# Side-chain swaps in a minibinder against a STAS domain protein

A glutamine on a target helix, polar but flanked by hydrophobic patches, marked the site studied here. The target was a STAS domain-containing protein from Marinilabiliaceae, and the binder was an 83-residue minibinder. All structures and binding outcomes below were computed, and none was measured.

Target sequence: MDTAFSVDVKHDKNQSKILISGELIINHICKIRESILDAVDFSNNLDIRITNPSSLDVTFIQLMSSVKKSFENKGKECTIEGMFSEEIHGLISNAGFNNLFKL

Starting binder: MSKKEEFVAKFLDVWLDYYKFSGDDSTETATQMKKSLKIAMKKYGVTKEEFLEIIEKMKKEAKDEPEKKFLEKMEEYVKEVFD

Backbone model:
């Protein structure tokens, strides 16, 4: 079965890393959220990298904000970065999330 | 019809998780919610009346107080966005 998105998790000594790709949209947002929550361990800082998104909407942006805030509430850091098209950069700005993603 | 209802429910569920998880009631978060709401309603062609009807239905089905308070907040935001 082909999947519309991918969530890959790697854990190092003091850092968790998540690679997210694919169709990052409302149609899959519940499963993306579940994949992240099943994989995270709030004992470590988190680095999220969005790689090769084929599509991305505002629900994914908000989900990333939710993950980041939950780590910060536990005294941990969550860094989120990606290489985004001009269209996706515009969406992030229009939704008011300019400070969410590491440049 | 059911596709619009499904969309609104999923959109609200993502924000409900944020609200329950963080308790963040800041002006910045409120602005982000309102801007995200405007973008989503425009993209999917959901009117003010349609969104409010779905919120009312969800309020009747809400299982706990945090969900009810969140839905009341979203109702307020929808009214502000359509000013």
């Amino acid at each position: 079965m082909d999947t519309a998105f991918s969530v890959d998790v790697k854990h190092d000594k003091n850092q968790s890393k998540i690679l997210i790709s694919g169709e990052l949209i409302i149609n899959h947002i519940c499963k993306i959220r579940e994949s992240i929550l099943d994989a995270v361990d709030f004992s470590n800082n988190l680095d999220i990298r969005i790689t090769n998104p084929s599509s991305l909407d505002v629900t994914f942006i908000q989900l990333m904000s939710s993950v980041k805030k939950s780590f910060e509430n536990k005294g941990k850091e969550c860094t989120i970065e990606g290489m985004f098209s001009e269209e996706i950069h515009g969406l992030i700005s229009n939704a008011g999330f300019n400070n969410l993603f590491k440049l | 019809m059911s596709k619009k209802e499904e969309f609104v429910a999923k959109f609200l569920d993502v924000w409900l998780d944020y609200y329950k998880f963080s308790g963040d009631d800041s002006t910045e978060t409120a602005t982000q919610m309102k801007k995200s709401l405007k973008i989503a309603m425009k993209k999917y062609g959901v009117t003010k009346e349609e969104f409010l009807e779905i919120i009312e239905k969800m309020k009747k089905e809400a299982k706990d107080e945090p969900e009810k308070k969140f839905l009341e907040k979203m109702e307020e935001y929808v009214k502000e966005v359509f000013d």

The binder's first helix lay across target Ile26, Ile29, Arg33 and the helix bearing that glutamine, Gln62. Its second helix covered the patch from Leu91 to Phe97. Each mutant was built on and compared with the reference, the best design up to that point. All swaps were in the binder.

## 1. p.Phe7Leu

Phe7, in the first helix, rested against target Ile26. Once leucine was in the sequence, predicted affinity was essentially unchanged, and the reference stayed. Leu7 kept the contact, suggesting that it did not require an aromatic ring.

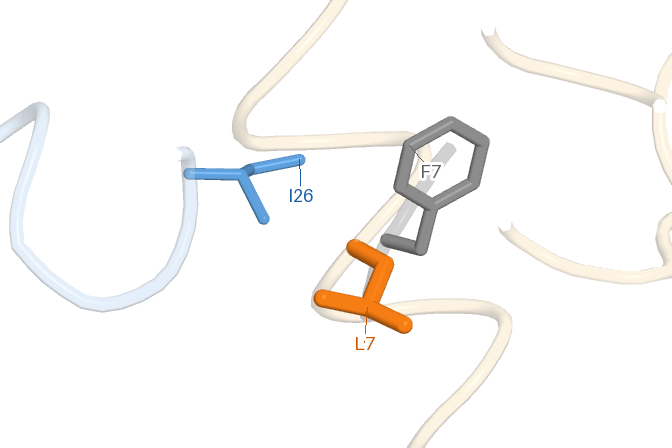
The p.Phe7Leu swap beside target Ile26, with the old side chain gray, the new one orange and target residues blue. Throughout, dashed lines are the polar contacts of just the one model drawn; some don't hold up in repeat predictions, and the text doesn't count them.

## 2. p.Val14Glu + p.Asp24Pro + p.Lys43Leu

Val14 touched target Ile29 and Gln62, loop residue Asp24 formed a salt bridge with Lys69, and Lys43 grazed Asp57. The model indicated severely impaired binding, and the swaps were dropped. The mutant could not be placed reliably. A charge beside Ile29 or the removed salt bridge may have contributed, but neither was isolated.

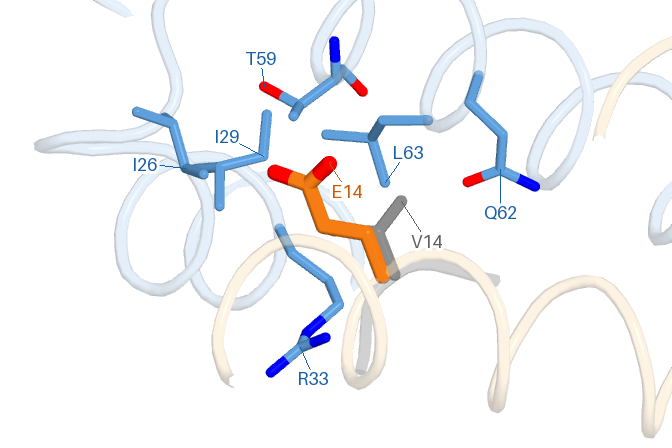
The p.Val14Glu swap, overlaid on the earlier pose, near target Ile29, Thr59 and Gln62.

## 3. p.Glu28Met

Glu28, in the second helix, only brushed target Asn99. As a result of the swap, predicted affinity decreased, and glutamate was retained. Met28 reached Gln62 and Phe97, but binder Val14 lost Gln62 and Trp15 lost Phe97. Methionine apparently displaced existing packing.

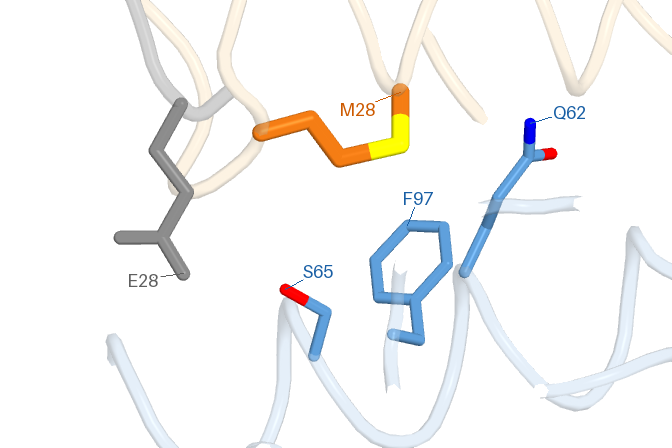
The p.Glu28Met swap near target Gln62, Ser65 and Phe97, with the old binder overlaid on the new pose.

## 4. p.Tyr18Thr + p.Lys35Tyr

Tyr18, in the first helix, lay along target Ser65, Ser66 and Lys69, while Lys35, in the second, met Ala95. With both swaps present, expected affinity was lower, and neither was kept. No dependable pose emerged. Threonine may have been too short to replace the ring, although Tyr35 could also have been responsible.

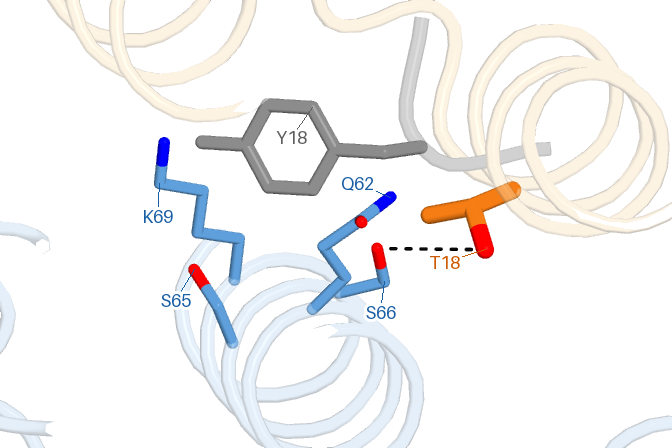
The p.Tyr18Thr swap near target Ser65, Ser66 and Lys69.

## 5. p.Phe21Ile

Phe21, late in the first helix, contacted target Phe42 and Ser70. Modelling gave improved binding, and this mutant became the reference. Ile21 instead lay against Lys69, with a backbone hydrogen bond to Asn73, and binder Phe11 gained Val58. The smaller side chain may have let the helix settle more favorably.

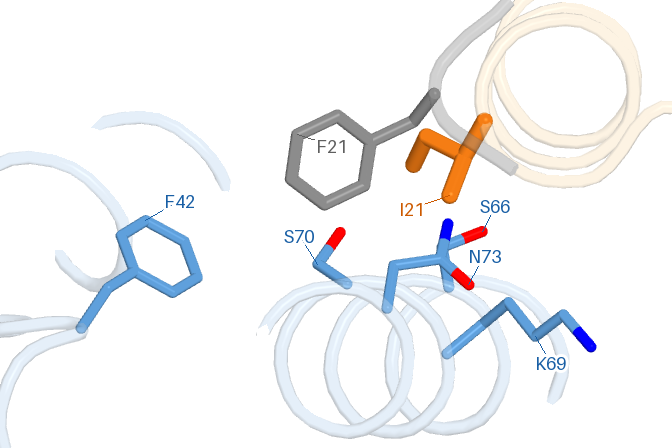
The p.Phe21Ile swap among target Phe42, Lys69, Ser70 and Asn73.

## 6. p.Phe7Asn + p.Gln32Lys

Phe7 touched target Ile26. Gln32, in the second helix, lay over Gly96 and Phe97 and hydrogen-bonded to the Gly96 backbone. The pair increased predicted affinity and was carried forward. Both new residues kept their neighbors, but that hydrogen bond disappeared, as did one from binder Tyr44 to target Asp57. The contacts did not explain the gain.

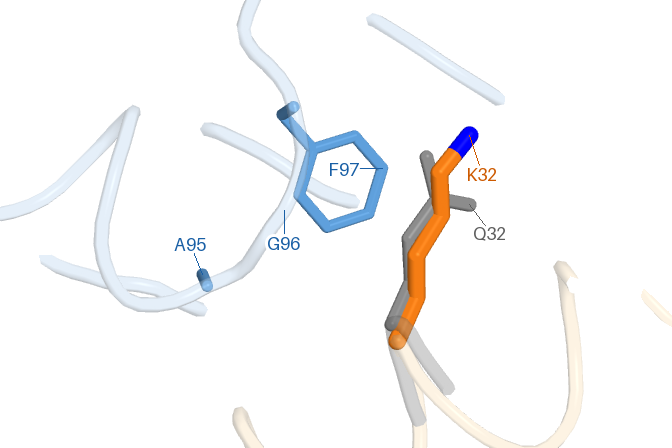
The p.Gln32Lys swap beside target Ala95, Gly96 and Phe97.

## 7. p.Tyr18Ile

Tyr18 now spanned target Gln62, Ser65, Ser66 and Lys69. With isoleucine in its place, computed affinity was much lower, so tyrosine stayed. Ile18 reached only Gln62 and Ser66. Binder Trp15 gained a hydrogen bond to Gln62, but Phe11 lost Val58 and Ser22 lost Lys69. In this background, the ring seemed to help seat the helix.

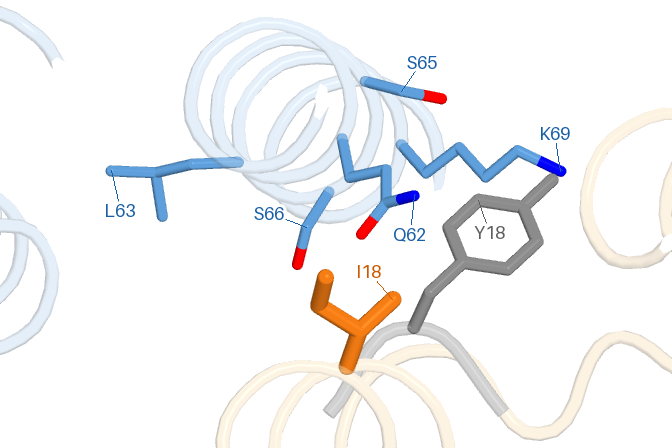
The p.Tyr18Ile swap near target Gln62, Ser65, Ser66 and Lys69.

## 8. p.Phe11Thr

Phe11, in the first helix, leaned on target Val58. The model returned impaired binding, and the swap was discarded. Thr11 touched Thr59 instead, and binder Tyr18 lost Gln62. A small polar side chain probably could not replace the hydrophobic contact.

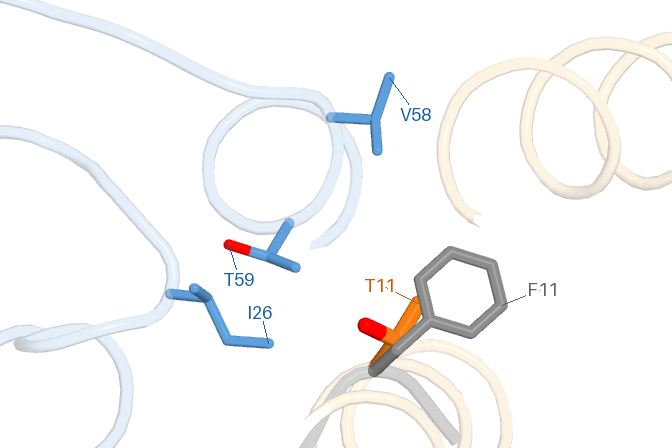
The p.Phe11Thr swap near target Ile26, Val58 and Thr59.

## 9. p.Asp17Glu

Asp17, in the first helix, formed a salt bridge with target Arg33. After the swap, predicted affinity held, and the reference stood. Glu17 preserved the bridge and added packing against Arg33, while binder Val14 lost Ile29. Either acid appeared able to reach the flexible arginine.

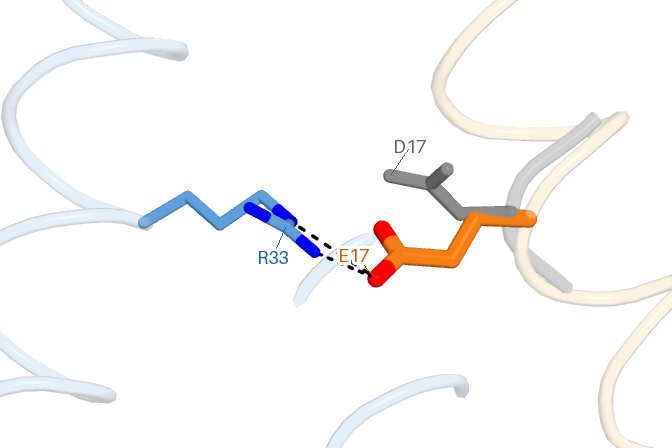
The p.Asp17Glu swap facing target Arg33.

## 10. p.Lys10Ile + p.Val14Leu + p.Ser36Thr

Lys10 touched target Ile26, and Val14 met Ile29 and Gln62. Ser36, in the second helix, barely reached Val58, Ala95 and Phe97. Once these swaps were in the sequence, predicted affinity was much higher, and all were adopted.

Ile10 kept Ile26, Leu14 added Thr59, and Thr36 settled against Val58 and Phe97. Binder Phe11 gained packing and a backbone hydrogen bond with Gln62, although Tyr18, Lys32 and Ile39 each shed some contact. Modest additions of nonpolar surface plausibly filled gaps, but no single swap could be credited.

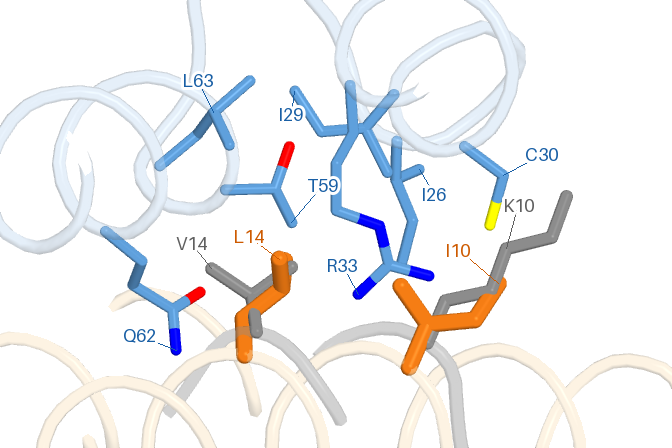
The p.Val14Leu and p.Lys10Ile swaps near target Ile26, Ile29, Thr59 and Gln62.

## 11. p.Leu14Trp

Leu14 sat among target Ile29, Thr59 and Gln62. Modelled binding was impaired, and leucine remained. Trp14 kept those neighbors and added Cys30, Arg33 and Leu63. Broader contact was therefore no advantage, perhaps because the rigid indole crowded the site.

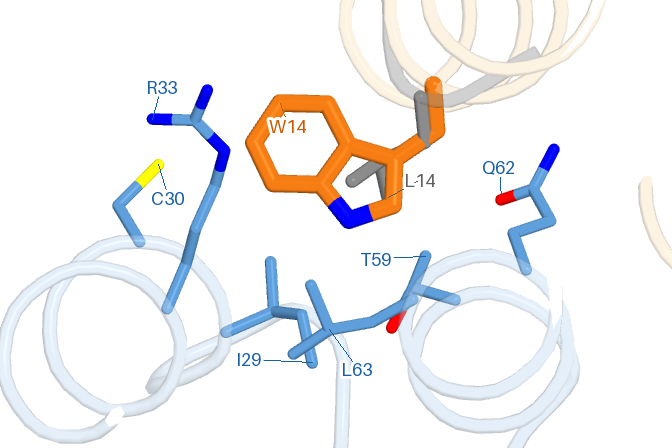
The p.Leu14Trp swap among target Ile29, Cys30, Arg33, Thr59, Gln62 and Leu63.

## 12. p.Tyr18Ile + p.Lys35Arg + p.Pro66Glu

Tyr18 touched target Ser65 and Lys69 and shared a backbone hydrogen bond with Ser66. Lys35 met Ala95, and binder Pro66, in the fourth helix, had no stable target contact. Expected affinity held about level, leaving the reference in place.

Ile18 contacted Gln62, Ser66 and Lys69, Arg35 kept Ala95, and Glu66 stayed clear of the target. Unlike in mutant 7, isoleucine reached Lys69 and binder Phe11 kept Val58. The improved background or the accompanying swaps may have offset the missing ring.

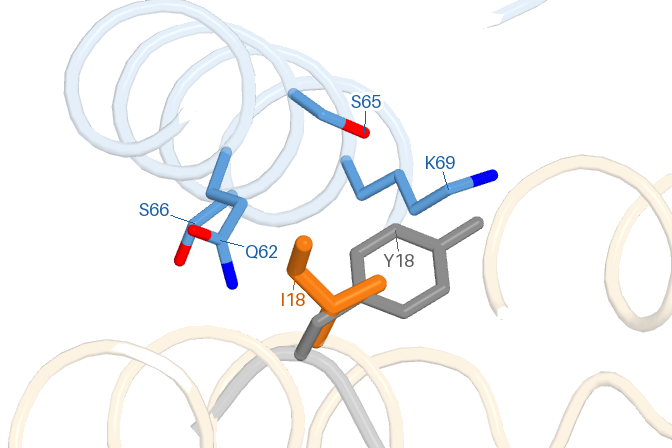
The p.Tyr18Ile swap beside target Gln62, Ser65, Ser66 and Lys69.

## 13. p.Tyr18Glu

Tyr18 again lay along target Ser65, Ser66 and Lys69. With glutamate there, predicted affinity was far lower, and the swap was rejected. Glu18 hydrogen-bonded to Gln62 and Ser65, but binder Phe11 lost both Val58 and Gln62. The new bonds probably did not repay that loss and the cost of shielding a charge from water.

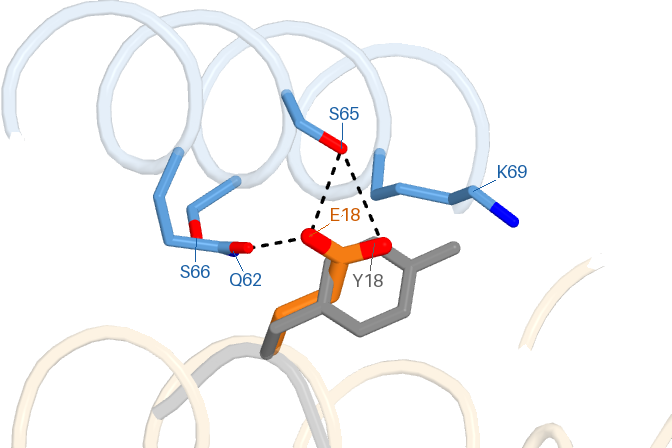
The p.Tyr18Glu swap near target Gln62, Ser65, Ser66 and Lys69.

## 14. p.Asp17Glu

Asp17 still paired with target Arg33 in the updated reference. The model showed practically unaltered binding, and aspartate was retained. Glu17 formed the same salt bridge, again suggesting that length mattered little here.

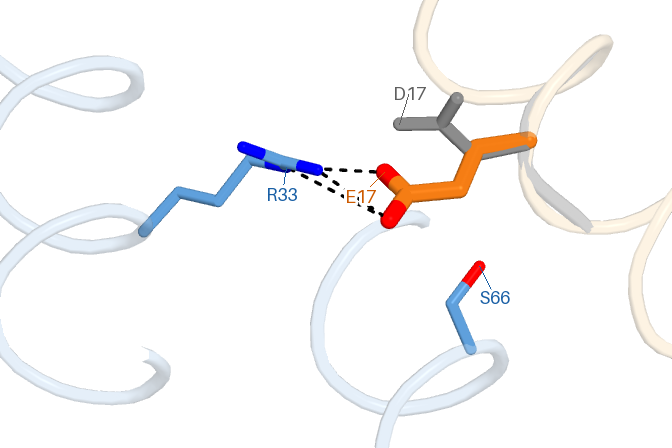
The p.Asp17Glu swap near target Arg33 and Ser66.

## 15. p.Ile10Val + p.Ser22Glu + p.Ile39Leu

Ile10 touched target Ile26, and Ser22 touched Lys69. Ile39, in the second helix, met Val58, Leu91 and Ala95. Together, the swaps decreased computed affinity and were set aside. Val10 kept Ile26 and Glu22 formed a salt bridge with Lys69, but Leu39 lost Leu91. Poorer hydrophobic fit may have outweighed the charge pair, though the effects were not separated.

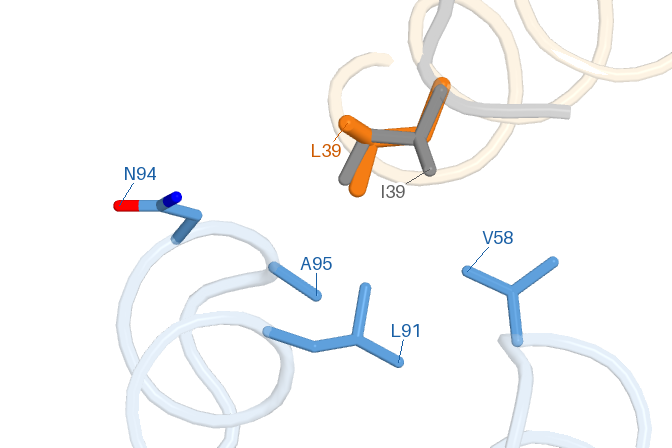
The p.Ile39Leu swap near target Val58, Leu91, Asn94 and Ala95.

## 16. p.Asp17Lys

Asp17 supplied the negative partner for target Arg33. Once lysine was in the sequence, predicted affinity was about the same, and the reference stayed. Lys17 lay against Arg33 despite their like charges, and binder Ile21 lost target Ser66. The salt bridge apparently contributed little, perhaps because water screened it.

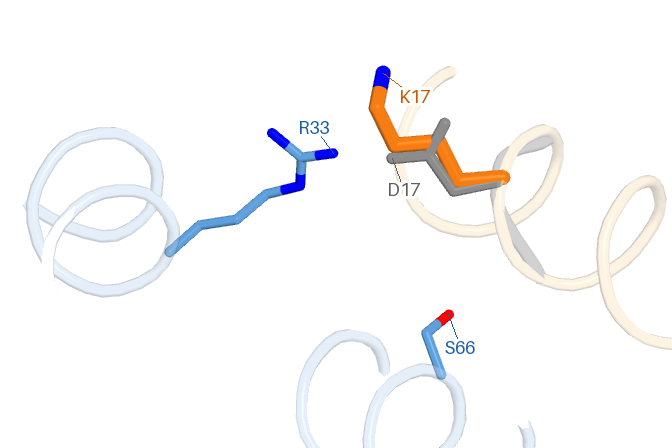
The p.Asp17Lys swap near target Arg33 and Ser66.

## 17. p.Ile10Phe + p.Phe11Ala

Ile10 rested on target Ile26, while Phe11 contacted Val58 and Gln62. Modelled binding was greatly impaired, and neither swap was kept. The binder's position was left uncertain. Removing the Phe11 ring was a plausible cause, consistent with mutant 8, but crowding by Phe10 could not be excluded.

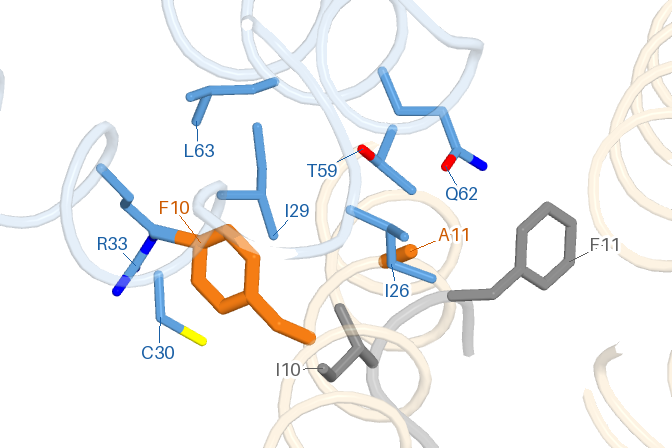
The p.Ile10Phe and p.Phe11Ala swaps near target Ile26, Ile29, Thr59 and Gln62.

## Final design and target preferences

Mutant 10 was the best overall, carrying p.Phe7Asn + p.Lys10Ile + p.Val14Leu + p.Phe21Ile + p.Gln32Lys + p.Ser36Thr. Its interface was modelled with confidence, and its predicted binding was far better than that of the starting design.

Final binder: MSKKEENVAIFLDLWLDYYKISGDDSTETATKMKKTLKIAMKKYGVTKEEFLEIIEKMKKEAKDEPEKKFLEKMEEYVKEVFD

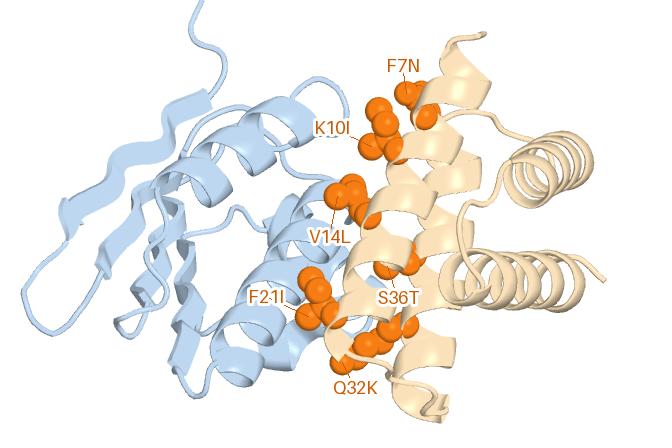
The final complex, with the target pale blue, the binder pale orange and side chains that differ from the start as orange spheres.

The predictions favored well-fitted, largely nonpolar side chains around target Gln62. In the binder's first helix, these were phenylalanine at 11 against Val58, a medium aliphatic residue at 14 beside Ile29, and isoleucine at 21 against Lys69. Tyrosine was the safest choice at 18, where isoleucine was tolerated only in one combination. Ile10 over target Ile26 and Thr36 against Val58 and Phe97 were favored as a group with Leu14. Trp15 and Ile39 completed the hydrophobic surface, although neither was tested alone.

Binder positions 7 and 17 were permissive, and salt bridges offered no clear predicted benefit. The predictions argued against small residues at 11, tryptophan at 14, glutamate at 18 and methionine at 28, and more generally against new contacts gained at the expense of existing packing.